# Mutating a nanobody against 2-oxoglutarate ferredoxin oxidoreductase subunit delta

The target is 2-oxoglutarate ferredoxin oxidoreductase subunit delta from Eubacteriales.

Target sequence: MAKGTVEVDKLRCKGCSICVEVCPQKVLNLSKEPNPKGYYYARQADPDNCTGCAMCALMCPDVAIRIWRQASGN

Starting nanobody, numbered sequentially along the chain: QLQLVESGGGLVQAGGSLRLSCTASGFANVMGWFRQGPGKEREFVASIDDSGSDTNYADSVKGRFTISRDNAKNTLYLQMNSLKSEDTAVYYCAALWETPDDDGDGYYLENYWGKGTRVTVSS

All structures and binding effects described here come from computation rather than measurement.

## Step 1: Y108G

The Y108G variant is built from the starting nanobody, our first working design, and is predicted to be much the weaker binder. Binder Y108 lies against R66 and W68 on a target strand, where its ring can cover both an arginine and an indole. With glycine there, the complex has no reliable modelled arrangement. Lost packing and a floppier backbone probably both contribute, so the tyrosine stays.

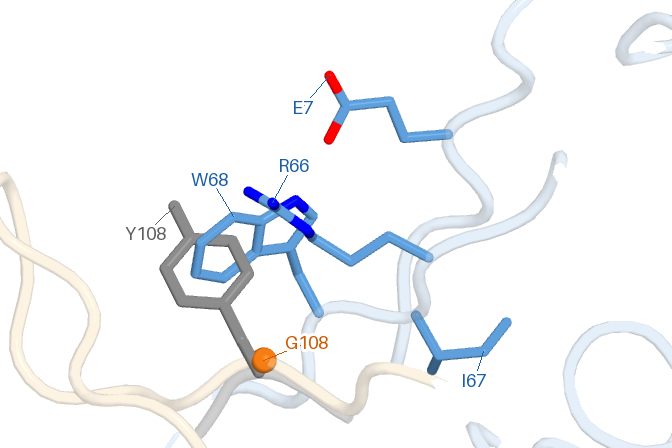
Y108G beside target R66 and W68, with the old side chain in gray, the new residue in orange and target residues in blue. The close-ups each come from a single predicted structure, whose polar contacts are dashed; a bond that most other predictions lack is treated as absent in the text.

## Step 2: L109F

With L109F, predicted binding drops. Binder L109 touches target A54 and I67, and its backbone hydrogen-bonds to that of I67. Phenylalanine is also hydrophobic, but its rigid ring may be too bulky where the two main chains meet. The variant's placement is uncertain, so this remains an inference. Leucine is retained.

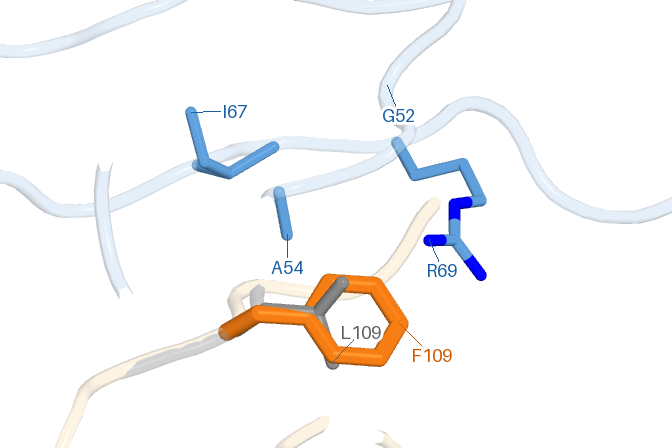
L109F with target G52, A54, I67 and R69.

## Step 3: D101S/Y107W

Think of D101S/Y107W as a downgrade to modelled binding. Binder D101 hydrogen-bonds to target W68 and rests against it, while binder Y107 pairs its backbone with target R69 and leans on A71. Serine may be too short to reach W68, or tryptophan too large beside A71. The variant does not dock convincingly and the two effects cannot be separated. Neither mutation is kept.

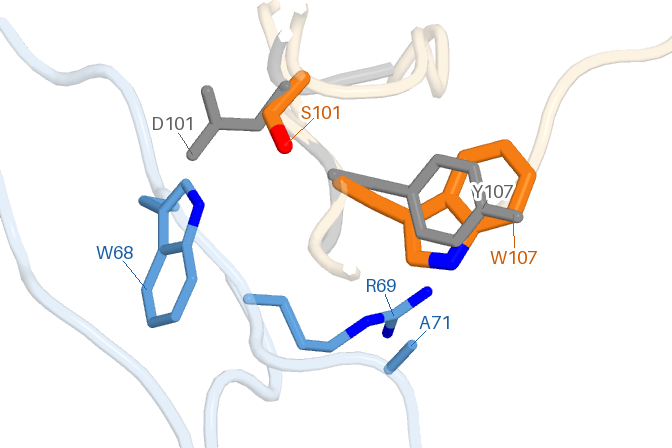
D101S/Y107W near target W68, R69 and A71.

## Step 4: N29Q

The N29Q mutant is expected to bind less avidly than the working design. Binder N29 only grazes target R69, and glutamine carries the same amide one methylene farther out. Yet the variant has no well-defined binding mode, which so marginal a contact does not explain. Asparagine stays.

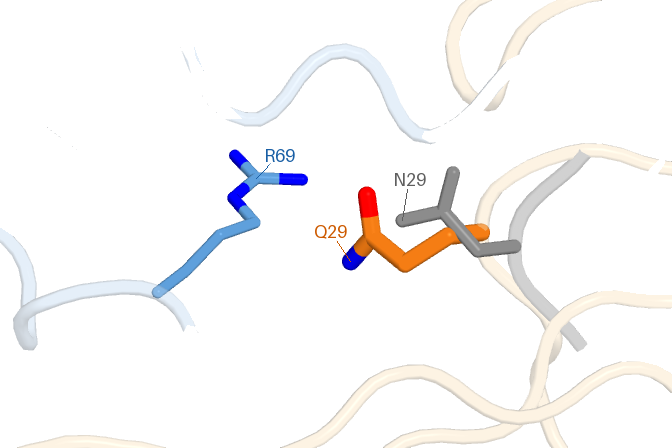
N29Q next to target R69.

## Step 5: G106E/Y108N

G106E/Y108N leaves the binder's predicted hold on the target far looser. Binder G106 skims the target from W68 to A71, where a glutamate may find little room, and asparagine cannot match the broad face that binder Y108 offers target R66 and W68. Either could account for the poorly defined complex, and both are dropped.

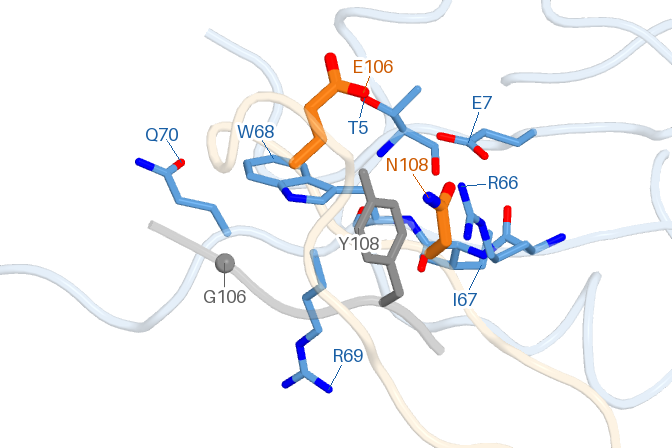
G106E/Y108N laid onto the working design's pose, with target T5, E7 and R66 through Q70.

## Step 6: L109Y

Built from the still unchanged working design, the L109Y variant is computed to be the weaker binder. Tyrosine replaces the leucine that fits against target A54 and I67, and its own contacts cannot be assigned reliably. Since phenylalanine also loses ground, the ring is a likelier problem than the hydroxyl. Leucine remains.

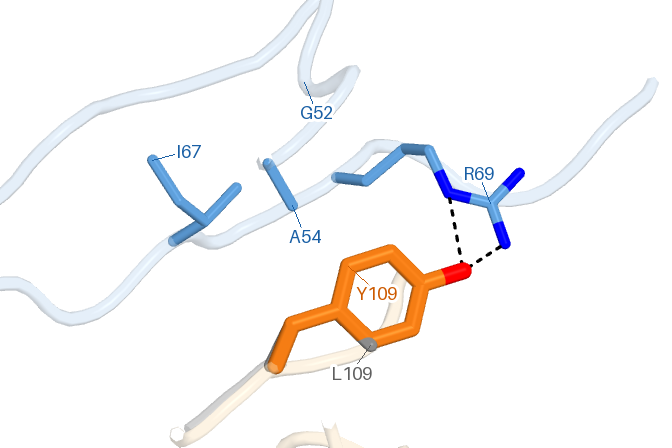
L109Y among target G52, A54, I67 and R69.

## Step 7: T99Y/D105I

With T99Y/D105I, modelled binding rises. Binder T99 has no consistent partner, whereas the longer Y99 reaches target R66 with a hydrogen bond. At binder position 105, the backbone hydrogen bond to target A71 survives, and isoleucine adds packing against target W68, whose indole suits a nonpolar neighbor.

Each mutation adds a plausible interaction, so neither can take the credit alone. Both enter the working design.

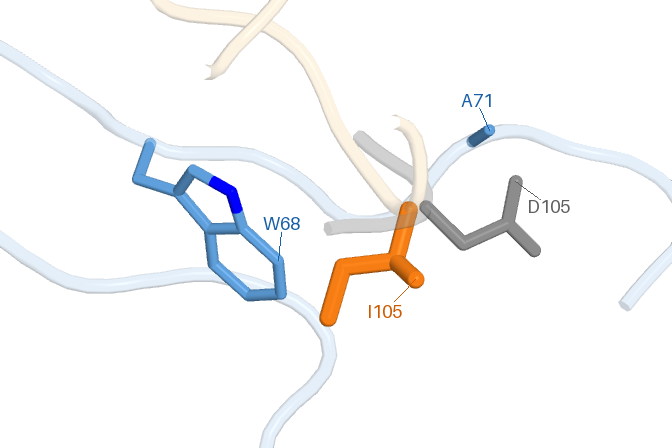
D105I with target W68 and A71.

## Step 8: I105L/L109N

Think of I105L/L109N as a large predicted downgrade from the new working design. Binder I105 lies against target W68 and binder L109 against target I67, and the variant finds no dependable fit. Leucine at 105 changes shape but stays hydrophobic, while asparagine at 109 puts a polar amide into a nonpolar contact. That makes L109N the likelier culprit, though it is not isolated. The pair is set aside.

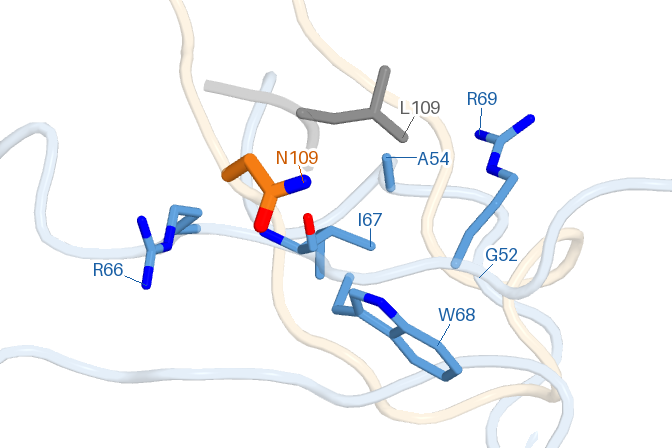
L109N laid onto the working design's pose, near target G52, A54 and R66 through R69.

## Step 9: A95Y

The A95Y mutant is predicted to bind far less avidly than the working design. Binder A95 just brushes target L58, on the helix that its neighbor L96 packs against. A tyrosine could crowd that junction or disturb the nanobody's own packing, but the complex is too uncertain to say which. Alanine is kept.

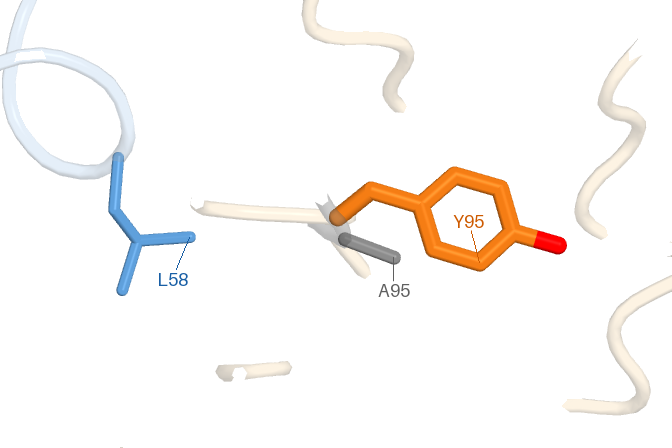
A95Y superimposed on the working design's pose, beside target L58.

## Step 10: A94M

A94M leaves the computed grip looser than the working design's. Binder A94 makes glancing contact with target L58, and methionine, despite its length, finds no lasting partner. Elsewhere, binder L109 gains packing against target R69, but binder N111 loses both its packing against target L58 and its hydrogen bond to that residue's backbone. The extra bulk seems to shift the interface at the helix's expense, and the mutation is dropped.

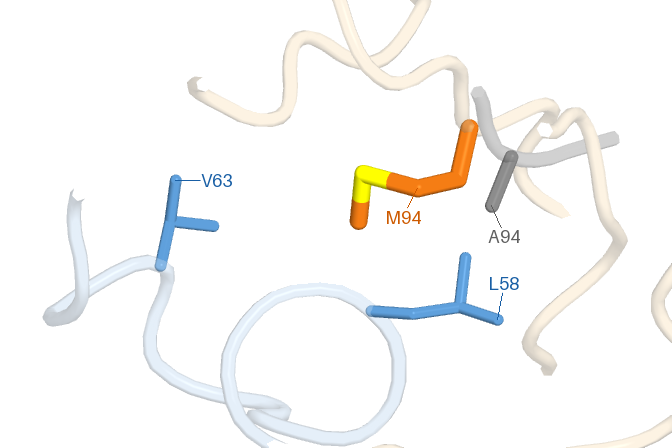
A94M with target L58 and V63.

## Step 11: A95L/L96I

The A95L/L96I variant, made from the working design, is the weaker binder in the prediction. Binder position 95 still only grazes target L58, and I96 meets target A54, A57 and L58 just as leucine does. Binder V30 even packs more closely against L58, so the contacts do not explain the loss. Bulk at 95 or β-branching at 96 might strain the loop's base. Neither is carried forward.

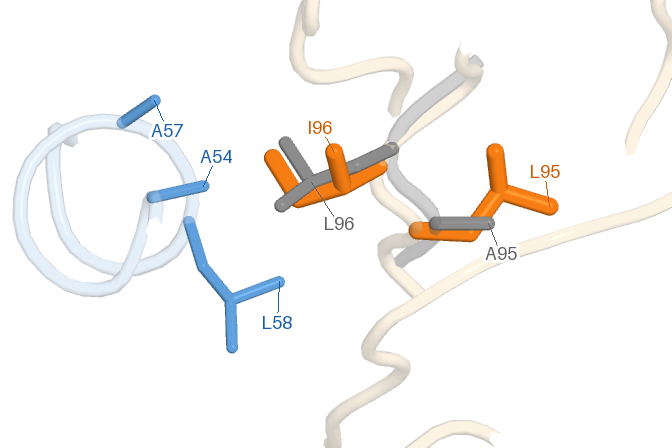
A95L/L96I facing target A54, A57 and L58.

## Step 12: D101E

On trying D101E, binding falls in the model. Glutamate preserves the charge and the hydrogen bond to target W68, but lacks the packing that aspartate makes against that residue. The extra methylene probably makes the same bond with a poorer fit and more flexibility to restrain. Aspartate stays.

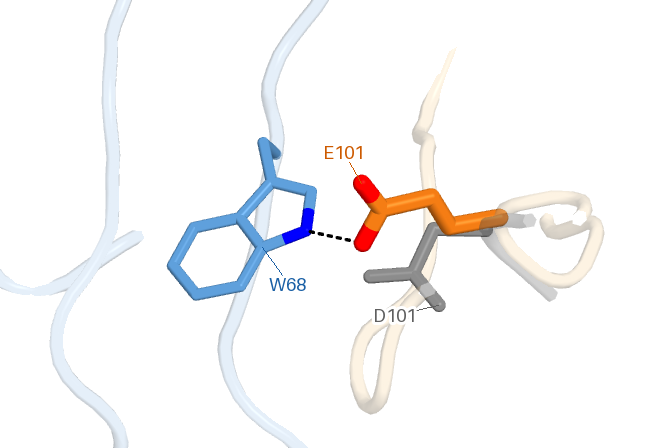
D101E beside target W68.

## Step 13: Y108E

Y108E amounts to a severe downgrade in predicted binding. One might imagine glutamate pairing with target R66, but no trustworthy arrangement emerges to support that. Like glycine and asparagine before it, glutamate removes the ring that spans target R66 and W68. The shared loss suggests that this site depends on broad aromatic packing, and tyrosine is retained.

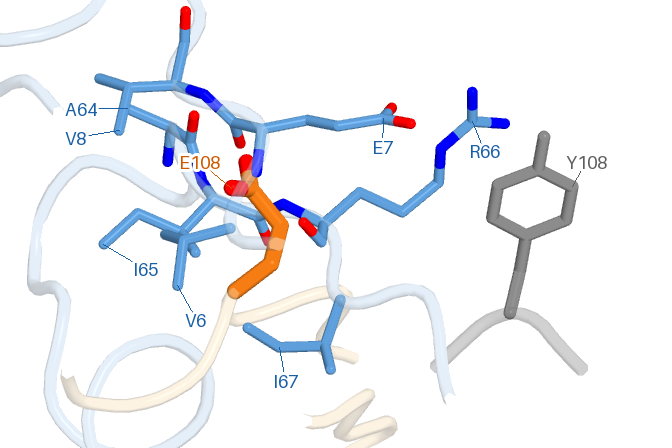
Y108E laid onto the working design's pose, with target residues including E7, I65, R66 and I67.

## Step 14: D101E/L109R

The D101E/L109R mutant is expected to bind much less avidly than the working design. It combines the glutamate already disfavored beside target W68 with a long, charged replacement for the leucine against target I67, and its docking is unresolved. The loss exceeds that from D101E alone, which points to a cost from the arginine. Both are discarded.

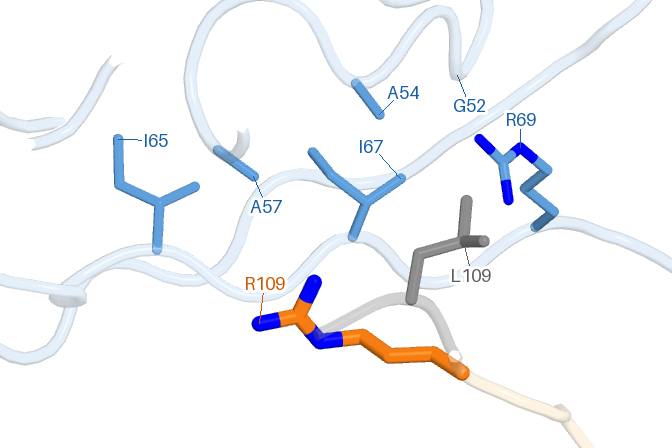
L109R from the double mutant, with target residues including A54, A57, I65 and I67.

## Step 15: L109R

L109R alone leaves the modelled hold far looser, so arginine needs no help from D101E to do harm. The contacts of binder L109 with the side chain and backbone of target I67 give way to an ill-defined complex. Together with the aromatic and amide variants, this suggests a site suited to a medium-sized aliphatic group. The working design keeps leucine.

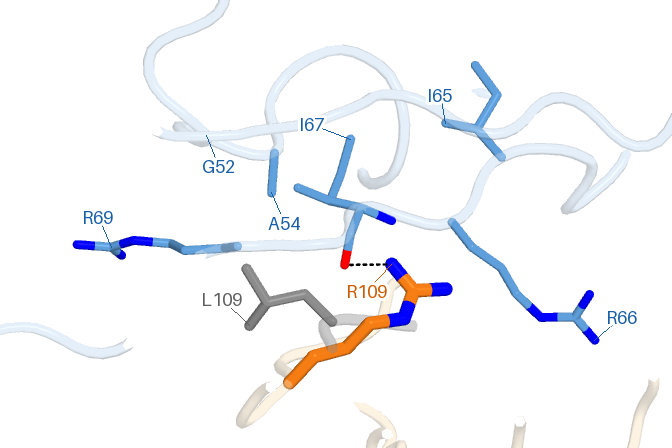
L109R with target G52, A54, I65, R66, I67 and R69.

## Step 16: G106M

The G106M variant is built from the working design and is predicted to be by far the weaker binder. Binder G106 has only light contact with target W68 through A71, but it sits between binder I105 and Y107, which both make backbone hydrogen bonds to the target. Glycine may allow the close approach or backbone angles that this pairing needs. The methionine variant cannot be placed with confidence and is not kept.

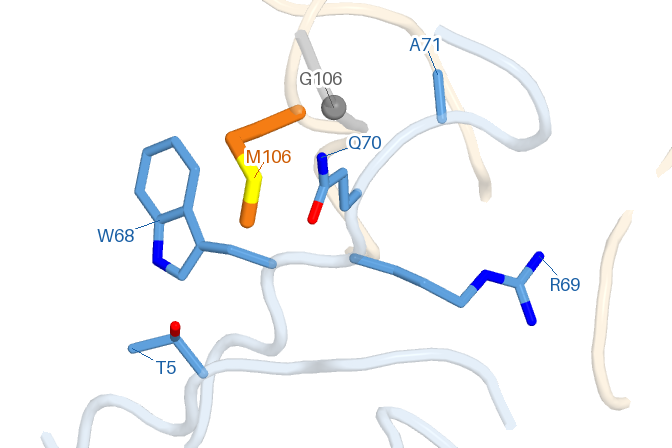
G106M alongside target T5 and W68 through A71.

## Step 17: L96M/G106K

With L96M/G106K, computed binding drops sharply. Methionine replaces the branched leucine lying on target A54, A57 and L58, lysine replaces the glycine beside the target strand, and no clear binding mode remains. Given G106M, losing glycine could be enough, so this says little about methionine at 96. Neither mutation goes forward.

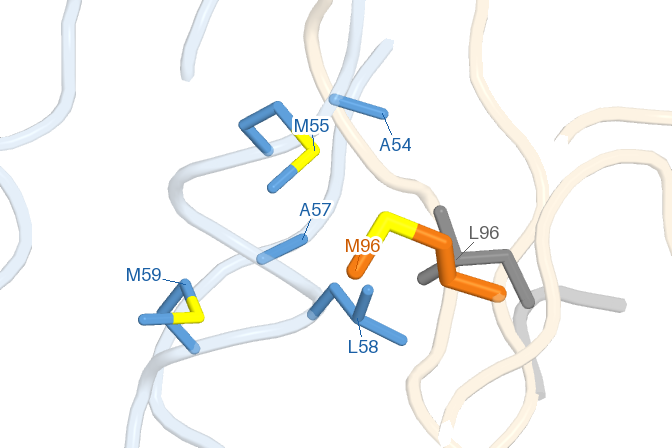
L96M overlaid on the working design's pose, with target A54, M55, A57, L58 and M59.

## Step 18: V30R

Think of V30R as an upgrade to predicted binding. In the working design, binder V30 scarcely reaches target C53 and L58. Arginine hydrogen-bonds to the backbone of C53, in a target loop, and lies against M55 on the helix. Its length seems to serve twice, offering a surface to the methionine and delivering a donor to a backbone carbonyl. V30R joins the working design.

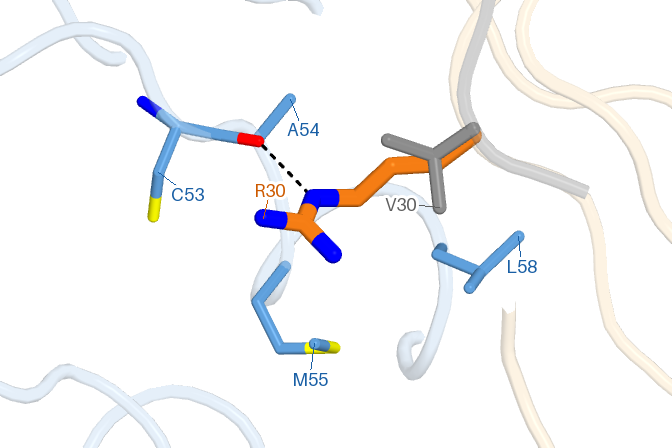
V30R with target C53, A54, M55 and L58.

## Step 19: Y107F

The Y107F mutant is expected to bind about as well as the working design. Phenylalanine keeps both the backbone hydrogen bond to target R69 and the packing against target A71, so the hydroxyl appears dispensable. With no clear gain, tyrosine stays.

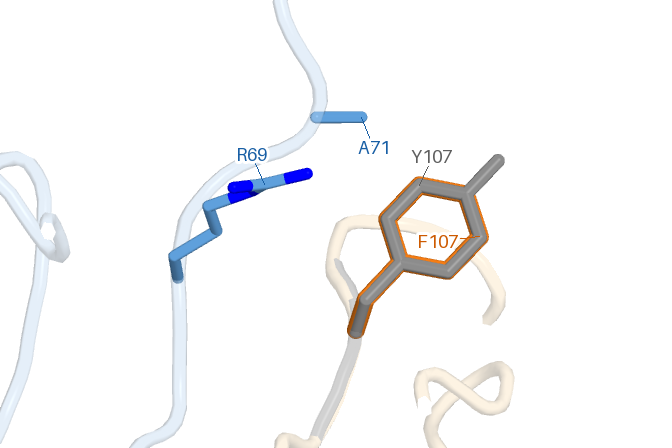
Y107F beside target R69 and A71.

## The final design: V30R/T99Y/D105I

The best design overall is: QLQLVESGGGLVQAGGSLRLSCTASGFANRMGWFRQGPGKEREFVASIDDSGSDTNYADSVKGRFTISRDNAKNTLYLQMNSLKSEDTAVYYCAALWEYPDDDGIGYYLENYWGKGTRVTVSS

It is predicted to bind far better than the starting nanobody, with moderate confidence in the modelled interface. That interface also includes a salt bridge between the unmutated binder E98 and target R69.

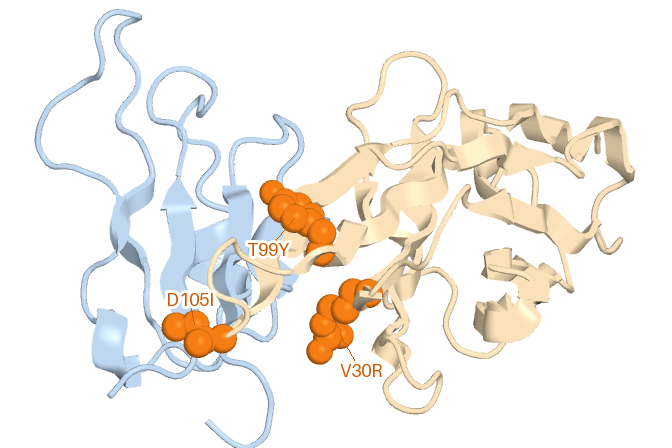
The whole final complex, with the target in pale blue, the binder in pale orange and the side chains of V30R/T99Y/D105I as orange spheres.

## What this target wants from a binder

The predictions favor a binder that engages two surfaces. Along the target strand and just beyond it, binder I105, Y107 and L109 pair their backbones with target A71, R69 and I67, respectively. This stretch does best with glycine at 106, tyrosine at 108 and leucine at 109, while 107 accepts either tyrosine or phenylalanine. Around it, aspartate is preferred to glutamate at 101 for bonding to target W68, and binder Y99 and I105, favored as a pair, add contacts with target R66 and W68.

On the target helix, binder F34, F44 and L96 together cover A54, A57, L58 and M59 with hydrophobic side chains. Binder N111 and R30 add hydrogen bonds to the target backbone, with the long arginine preferred to valine at 30.

The predictions disfavor extra bulk at binder positions 94 and 95, glutamine at 29, a side chain at 106, loss of the ring at 108, and aromatic or polar replacements at 109. Light contact is a poor guide to free space here: the modelled gains come where a new side chain reaches nearby target groups while the backbone pairing stays intact.